# Designing a minibinder for octopus Toll-like receptor 4

The target is Toll-like receptor 4 from Octopus vulgaris, possibly a single domain of it.

Target sequence: MQSDTWKLRYLYYMIRENYSYKRLTPDEYIYDAFVIYADENRDFALNYLIPELEEKENLRLNIHHRDFPVGKLISENILSAIQSSRKCIILLSRYFVESKWCMFEYNLAKMEYIHTERNIVIIVVLEQVPHRQLPLPILEQIKNQSYIEFPKENEIAQEMFWKNLKHSIQLKD

Starting minibinder: MYRQLSEEEKELLLENIDFVQEMVEEHERKHGGYSDEDKKKKNEIFDNARKFVRSDDPDDAEYYYEEFQKKYFELF

The predicted pose of the binder on its target:
């Protein structure tokens, strides 16, 4: 019973928002970025993104595990997070593409991009994913070299990674 | 006011509708206790959502959206 309720609530809000959808202006965003990631990549979001972007650079991030209350599904949270965020960061890994929830959130972010005509999706590659496993929109973005790869084993390169990611988040369309 | 969906938006919405329905059906299989009438009511919600998304005529889209809302709130 409880699991069906929150699923149907997400359906309701998803459909409602697409019936009376409104465009947002850049000056009205609460967050600089909403972050979509699989549970297996939670430590990267909480232990690397928050310190490097929020604490060091004063960016405002909306991060699922911190910002959505434990034990509650807020039926508007995903759409609201996307609509109130200037950019959307995708933490790409094999876990991301295998997660139907991540793909659901990605589809909502892609729809916001189409609706507002803004290029809001930033792909951060945490590990290489074979191209055959990538959804077409992500594959096209990877082939167009519109992504930022995390240099896991090169700590010197990580400094440039954080600068590039900050720049991409702050870039205005 | 109704905004016509692009073909790409329709595709993304239909994929998400399918995903939600799969989750509901998986839950029903694992837990039992859902009557055929309960399943029918939920299926009507999904069907009207799809009809809304697929509509190109503003009057049809408004009709199916209103039916979707009606069926949703009858369940809750």
């Amino acid at each position: 019973m409880q699991s069906d309720t929150w699923k149907l609530r997400y359906l309701y809000y998803m459909i409602r928002e697409n019936y009376s959808y409104k465009r947002l202006t850049p000056d009205e965003y609460i967050y600089d970025a909403f972050v979509i990631y699989a549970d297996e990549n939670r430590d990267f979001a909480l232990n690397y993104l928050i310190p490097e972007l929020e604490e060091k650079e004063n960016l405002r991030l909306n991060i699922h595990h911190r910002d959505f209350p434990v034990g509650k599904l807020i039926s508007e949270n995903i759409l609201s997070a996307i609509q109130s965020s200037r950019k959307c960061i995708i933490l790409l890994s094999r876990y991301f593409v295998e997660s139907k929830w991540c793909m659901f959130e990605y589809n909502l972010a892609k729809m916001e991009y189409i609706h507002t005509e803004r290029n809001i999706v930033i792909i951060v590659v945490l590990e290489q994913v074979p191209h055959r496993q990538l959804p077409l929109p992500i594959l096209e973005q990877i082939k167009n070299q519109s992504y930022i790869e995390f240099p896991k084993e090169n700590e010197i390169a990580q400094e440039m990674f954080w600068k590039n990611l900050k720049h991409s988040i702050q870039l205005k369309d | 006011m109704y905004r016509q969906l692009s073909e790409e938006e329709k595709e993304l919405l239909l994929e998400n509708i399918d995903f939600v329905q799969e989750m509901v059906e998986e839950h029903e299989r694992k837990h039992g206790g859902y009557s055929d009438e309960d399943k029918k009511k939920k299926n009507e919600i999904f069907d009207n959502a799809r009809k809304f998304v697929r509509s190109d005529d503003p009057d049809d889209a408004e009709y199916y959206y209103e039916e979707f809302q009606k069926k949703y709130f009858e369940l809750f």

All structures here are computed, so every effect on binding is a prediction rather than a measurement.

## Design 1

In the binder's first helix, E15 hydrogen-bonds to target N107. Is E15Q predicted to be a neutral change for binding?

No, it is predicted to be beneficial, and this becomes the best design so far. Q15 keeps the hydrogen bond. An amide may suit the spot because it pairs with asparagine without bringing a charge into the interface.

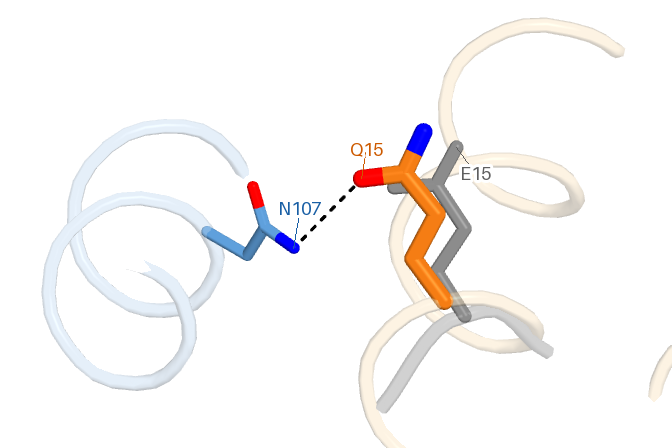
E15Q beside target N107, with the old side chain gray, the new one orange and target residues blue. Throughout, dashed lines are the polar contacts of just the one model drawn; a bond that most other predictions lack is treated as absent in the text.

## Design 2

Earlier in that helix, binder E8 rests against target I114. In your opinion, does E8N push predicted affinity up or down?

Down, and steeply, so the mutation is dropped. No reliable bound arrangement emerges. Asparagine may be too short to cover I114, and it is also less favorable in a helix than glutamate.

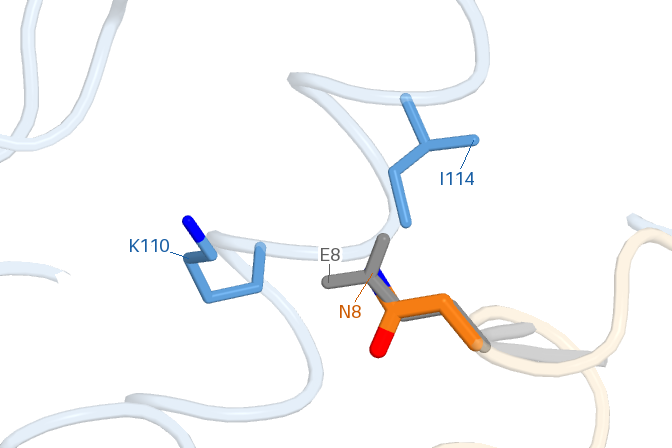
E8N with target K110 and I114.

## Design 3

Binder loop residue Y34 touches target M1. K42, in the second helix, forms a salt bridge with target D4 and touches L8, while F68, in the third, lies against target L11, Y12 and I15. Is it true that Y34V+K42R+F68Y would leave predicted binding unaffected?

No, predicted binding drops, and the set is rejected. V34 has no lasting contact, and R42 trades its old partners for target M1. Y68 keeps its packing and adds hydrogen bonds to the backbone of target L11 and Y12. The lost salt bridge or a buried hydroxyl could be responsible.

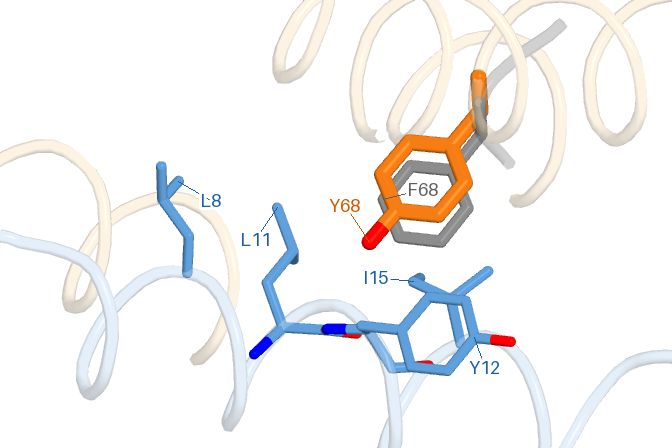
F68Y with target L8, L11, Y12 and I15.

## Design 4

In the first helix, binder V20 contacts target K7 and F104. In the third, Y65 covers target I15, R16 and Y19, and F68 covers L11, Y12 and I15. Is modelled binding preserved in V20Y+Y65V+F68M?

No, it is greatly reduced, and the variant is discarded. The model cannot place the binder with confidence. Tyrosine may crowd the space valine fills, while the other mutations remove aromatic rings from a largely hydrophobic face. Their effects cannot be separated.

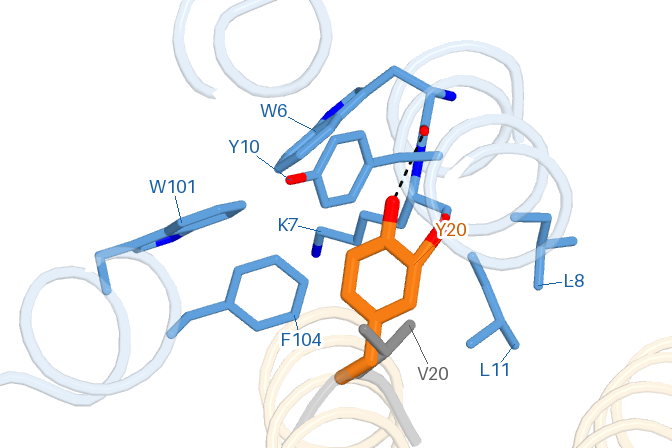
V20Y among target W6, K7, L8, Y10, L11, W101 and F104.

## Design 5

Binder Y34 touches target M1, third-helix E62 grazes target Y19, and terminal F76 rests on target T5 and L8. Before Y34V+E62S+F76I goes on an order sheet, is it expected to hurt binding?

No, the prediction is essentially neutral, and the best design so far stands. V34 and I76 make no steady contact, but S62 hydrogen-bonds to target Y19, and binder E9, V20 and V24 gain contacts. Either the lost packing matters little or the gains offset it.

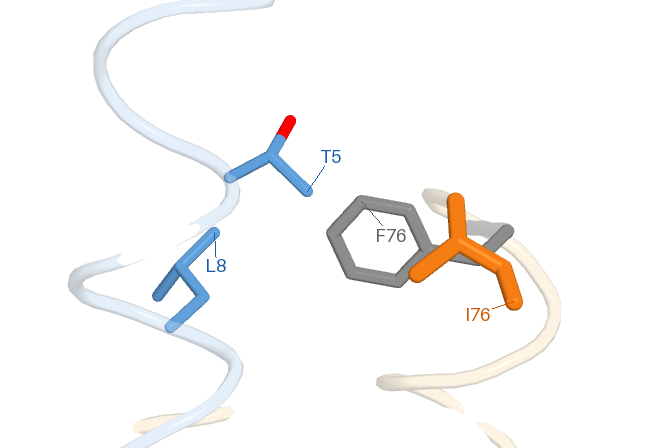
F76I with target T5 and L8.

## Design 6

Binder Q15 hydrogen-bonds to target N107, and F19, a helical turn away, lies on target M103 and F104. Is Q15L+F19M neutral as far as predicted binding goes?

Yes, about neutral, and it is not adopted. L15 only brushes N107, while M19 keeps the ring's partners. Binder I17 leaves target I15, and binder E22 loses its salt bridge to target K100. Methionine seems an adequate hydrophobic substitute, and the hydrogen bond at position 15 looks dispensable.

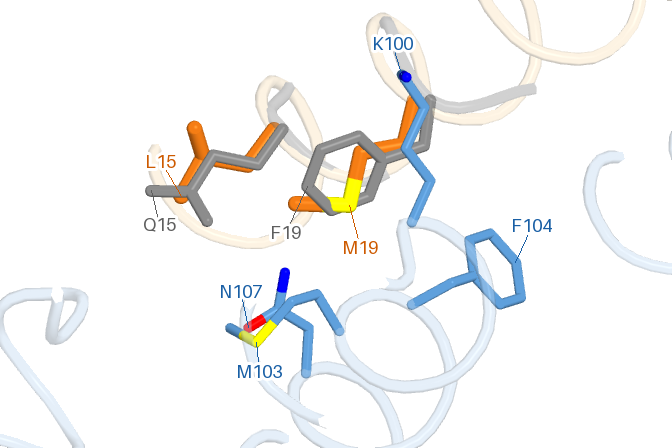
F19M and Q15L with target K100, M103, F104 and N107.

## Design 7

Binder E8 contacts target I114, and binder F68 sits on target L11, Y12 and I15. Which way would you expect E8R+F68R to move affinity?

Down, in the prediction, so neither mutation is kept. R8 still reaches I114, but R68 finds no stable partner. The binder shifts, and its L13, I17 and E22 lose contacts. A charge facing a hydrophobic patch is a plausible cause, though R8 may contribute.

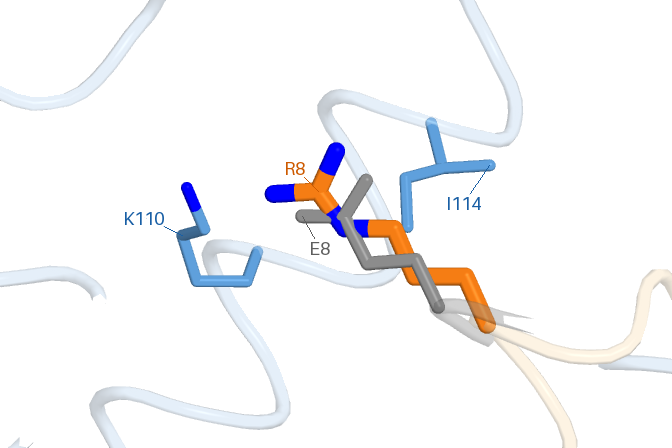
E8R with target K110 and I114.

## Design 8

Midway along the first helix, binder N16 touches target M14, F104 and N107, hydrogen-bonding to N107 and the F104 backbone. F46, in the second helix, contacts target L8 and L11. Would N16F+F46Y leave computed binding unaffected?

No, computed binding falls, and the pair is set aside. F16 packs against target L11, M14, F104 and L108 but cannot make the hydrogen bonds. Y46 keeps its partners. Despite new packing elsewhere, binder L12 leaves target N107 and K110, and binder R3 loses its bond to target H115. N16 may hold the helix in register, although F46Y is not tested alone.

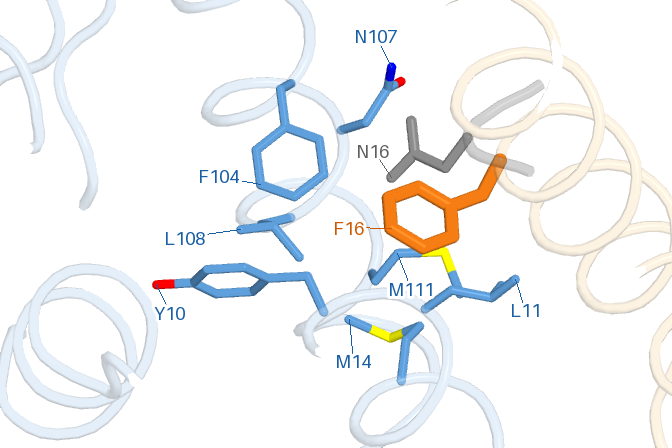
N16F among target Y10, L11, M14, F104, N107, L108 and M111.

## Design 9

Binder L12, in the first helix, nestles against target N107, K110 and M111. Does the L12M variant preserve predicted binding?

No, predicted binding is reduced, so leucine stays. M12 keeps those partners and also reaches target I114, so the contacts do not explain the loss. Perhaps branched leucine fits more snugly than flexible methionine.

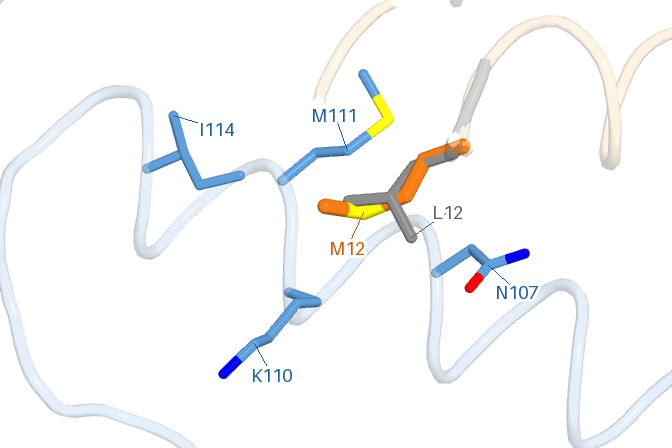
L12M with target N107, K110, M111 and I114.

## Design 10

At the binder's N-terminus, M1 touches target Y21, while binder F19 lies on target M103 and F104. Before anyone orders M1G+F19Y, is it predicted to hurt binding?

No, it is predicted to help greatly, and it becomes the best design so far. G1 only skims target residues 19 to 22, and binder Y19 now packs against target K100 and M103. Binder E9 gains a hydrogen bond to target H115 and binder V20 reaches target L11, while binder I17 loses packing and E22 its salt bridge. Tyrosine may suit the polar edge near K100, or glycine may let the terminus settle. Neither can be credited alone.

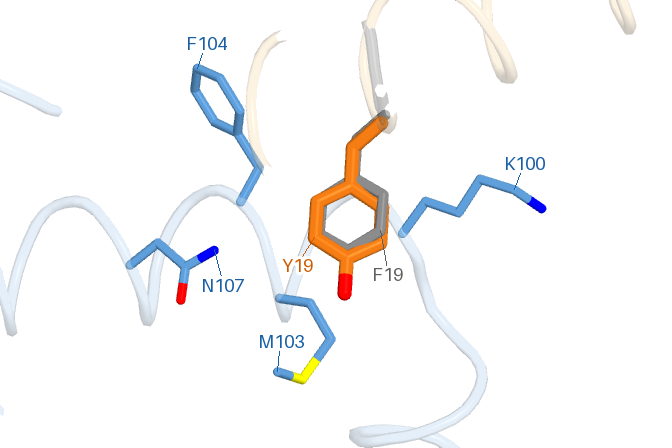
F19Y with target K100, M103, F104 and N107.

## Design 11

Binder L12 contacts target N107, K110 and M111, binder E22 leans on target K100, and binder F68 covers target L11, Y12 and I15. Is L12Y+E22D+F68Y a neutral change in the model?

No, it is predicted to be highly detrimental and is rejected. No dependable complex emerges. F68Y still allows docking in design 3, so suspicion falls on the bulky ring at position 12, though the shorter D22 may also matter.

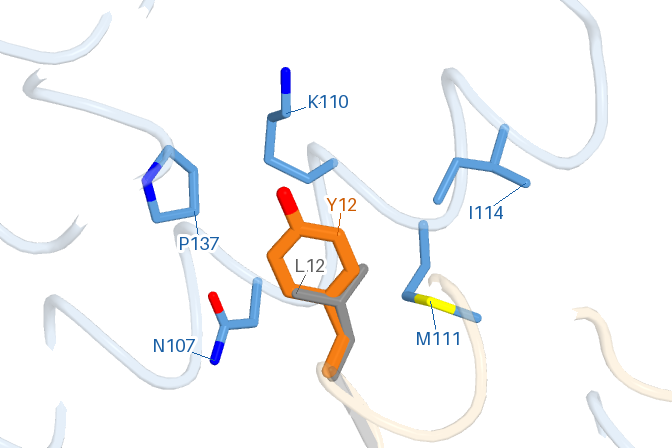
L12Y with target N107, K110, M111, I114 and P137.

## Design 12

Binder E62, in the third helix, makes only glancing contact with target Y19. Do you think E62D raises or lowers predicted affinity?

Neither, it seems, and E62 stays. D62 hydrogen-bonds to target Y19 and packs against it. A bond at the interface's edge may gain little over bonding to water, which also fits E62S in design 5.

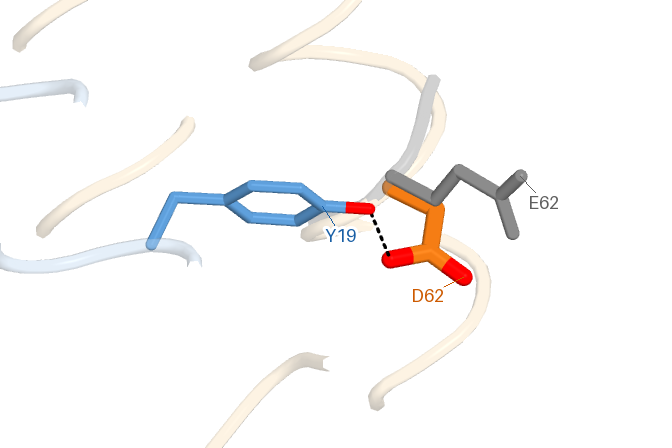
E62D beside target Y19.

## Design 13

Binder loop residue Y2 rests on target Y19, binder Q15 hydrogen-bonds to target N107, and third-helix L75 grazes target L8. Is it true that Y2W+Q15L+L75M leaves modelled binding unchanged?

No, modelled binding rises, making this the best design so far. W2 stays on target Y19, and M75 has no steady contact. Binder L15 and L12 both reach target P137, while binder I17 loosens from target L11. The new hydrophobic contact or the larger ring at position 2 may help. Q15L brings no gain alongside F19M in design 6, so it cannot simply take the credit.

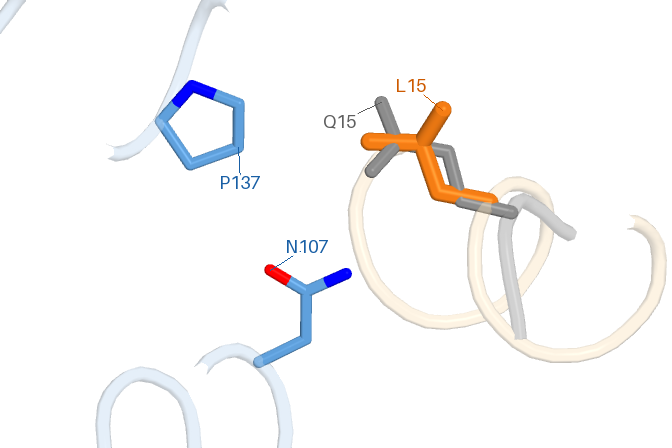
Q15L with target N107 and P137.

## Design 14

Late in the first helix, binder H27 touches target D4. Is predicted binding preserved with H27Y?

Yes, essentially preserved, and H27 is retained. Y27 lies along target Q2, S3 and D4 and hydrogen-bonds to the Q2 backbone. The target's N-terminus may be too mobile to reward these extra contacts.

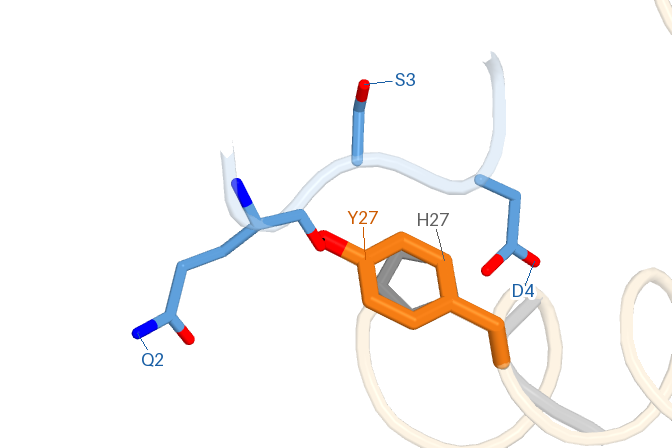
H27Y with target Q2, S3 and D4.

## Design 15

Binder L12 now contacts target N107, K110, M111 and P137, while second-helix I45 just brushes target L11. If L12A+I45A were up for ordering, should you expect it to hurt binding?

Yes, predicted binding suffers badly, and the pair is dropped. A12 touches only M111, and A45 has no lasting contact. Binder L15 loses P137, and binder R3 approaches the like-charged target R23. A cavity left at position 12 is the likely cause, though I45A could also loosen the binder's own packing.

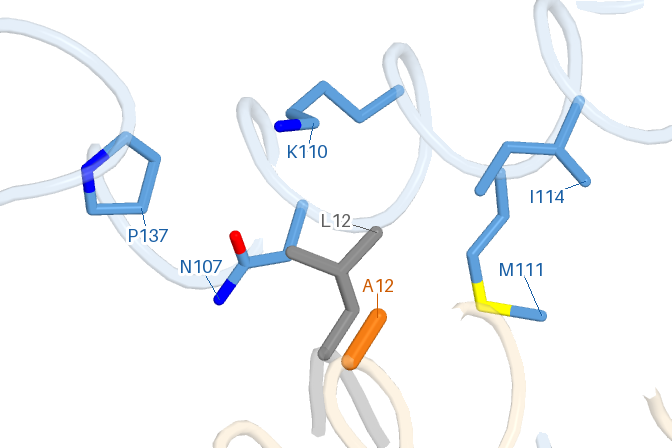
L12A with target N107, K110, M111, I114 and P137.

## Design 16

In the first helix, binder I17 lightly touches target L11, M14 and I15, and binder E26 grazes target K100. Third-helix F73 rests on target Y12. Is I17E+E26R+F73M neutral for computed binding?

No, it is computed to be severely detrimental and is not kept. The binder's placement becomes uncertain. E17 would put a charge among hydrophobic residues, R26 could repel K100, and M73 removes a ring. Any of these may contribute.

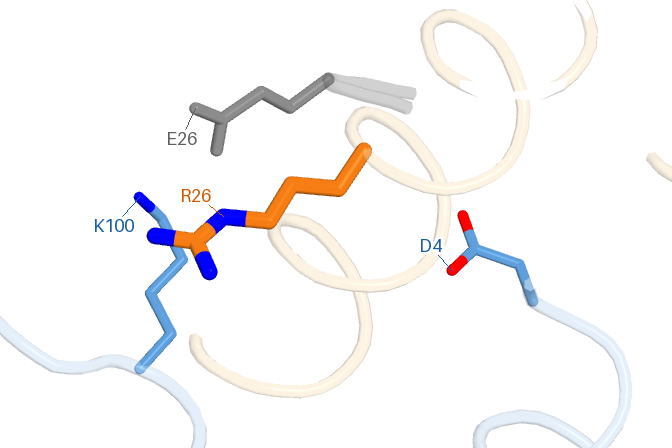
E26R, overlaid on the earlier design's pose, with target D4 and K100.

## Design 17

Binder L12 sits among target N107, K110, M111 and P137, and binder E62 skims target Y19. Would you say L12Q+E62D sends predicted affinity up or down?

Sharply down, so the pair is rejected. Q12 hydrogen-bonds to N107 and touches target M111 and I114, while D62 bonds to target Y19. Despite new packing elsewhere, binder L15 loses P137, and binder E9 and N16 lose hydrogen bonds to target H115 and the F104 backbone. Since E62D alone is about neutral, L12Q is the probable cause: a polar amide seems a poor replacement for leucine's hydrophobic fit.

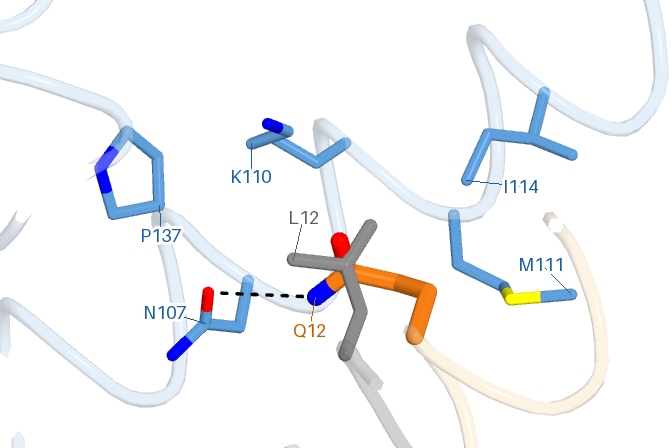
L12Q with target N107, K110, M111, I114 and P137.

## What this target wants

The best overall is design 13, which carries M1G+Y2W+E15L+F19Y+L75M and is predicted to bind far better than the starting design.

Final sequence: GWRQLSEEEKELLLLNIDYVQEMVEEHERKHGGYSDEDKKKKNEIFDNARKFVRSDDPDDAEYYYEEFQKKYFEMF

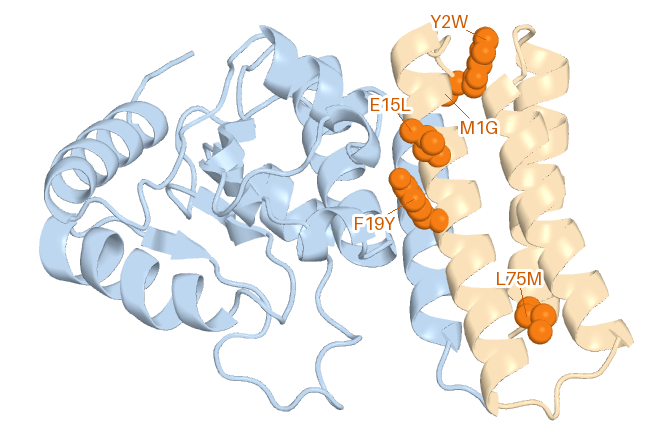
The final complex, with the target pale blue, the binder pale orange and side chains that differ from the start as orange spheres.

The predictions favor leucine at binder position 12, against target N107, K110, M111 and P137. Every variant with a more flexible, larger, smaller or polar residue there fares worse. Nearby, they favor keeping binder E8 against target I114 and binder N16 hydrogen-bonded to target N107 and the F104 backbone. Uncharged glutamine or leucine suits position 15. Binder G1, W2 and Y19 belong to improved designs, though their separate contributions are unknown.

The modelled interface also rests on hydrophobic cover for target L8, L11, Y12, I15 and Y19, supplied by binder V20, F46, F52, Y65, F68, Y72 and F73. The evidence here comes from combined mutations, but it favors keeping the rings, keeping position 20 small and avoiding charges at 17 and 68. Extra hydrogen bonds at the rim, from binder positions 27 and 62, bring no clear predicted gain, so the predictions favor a close fit at the center over more contacts at the edge.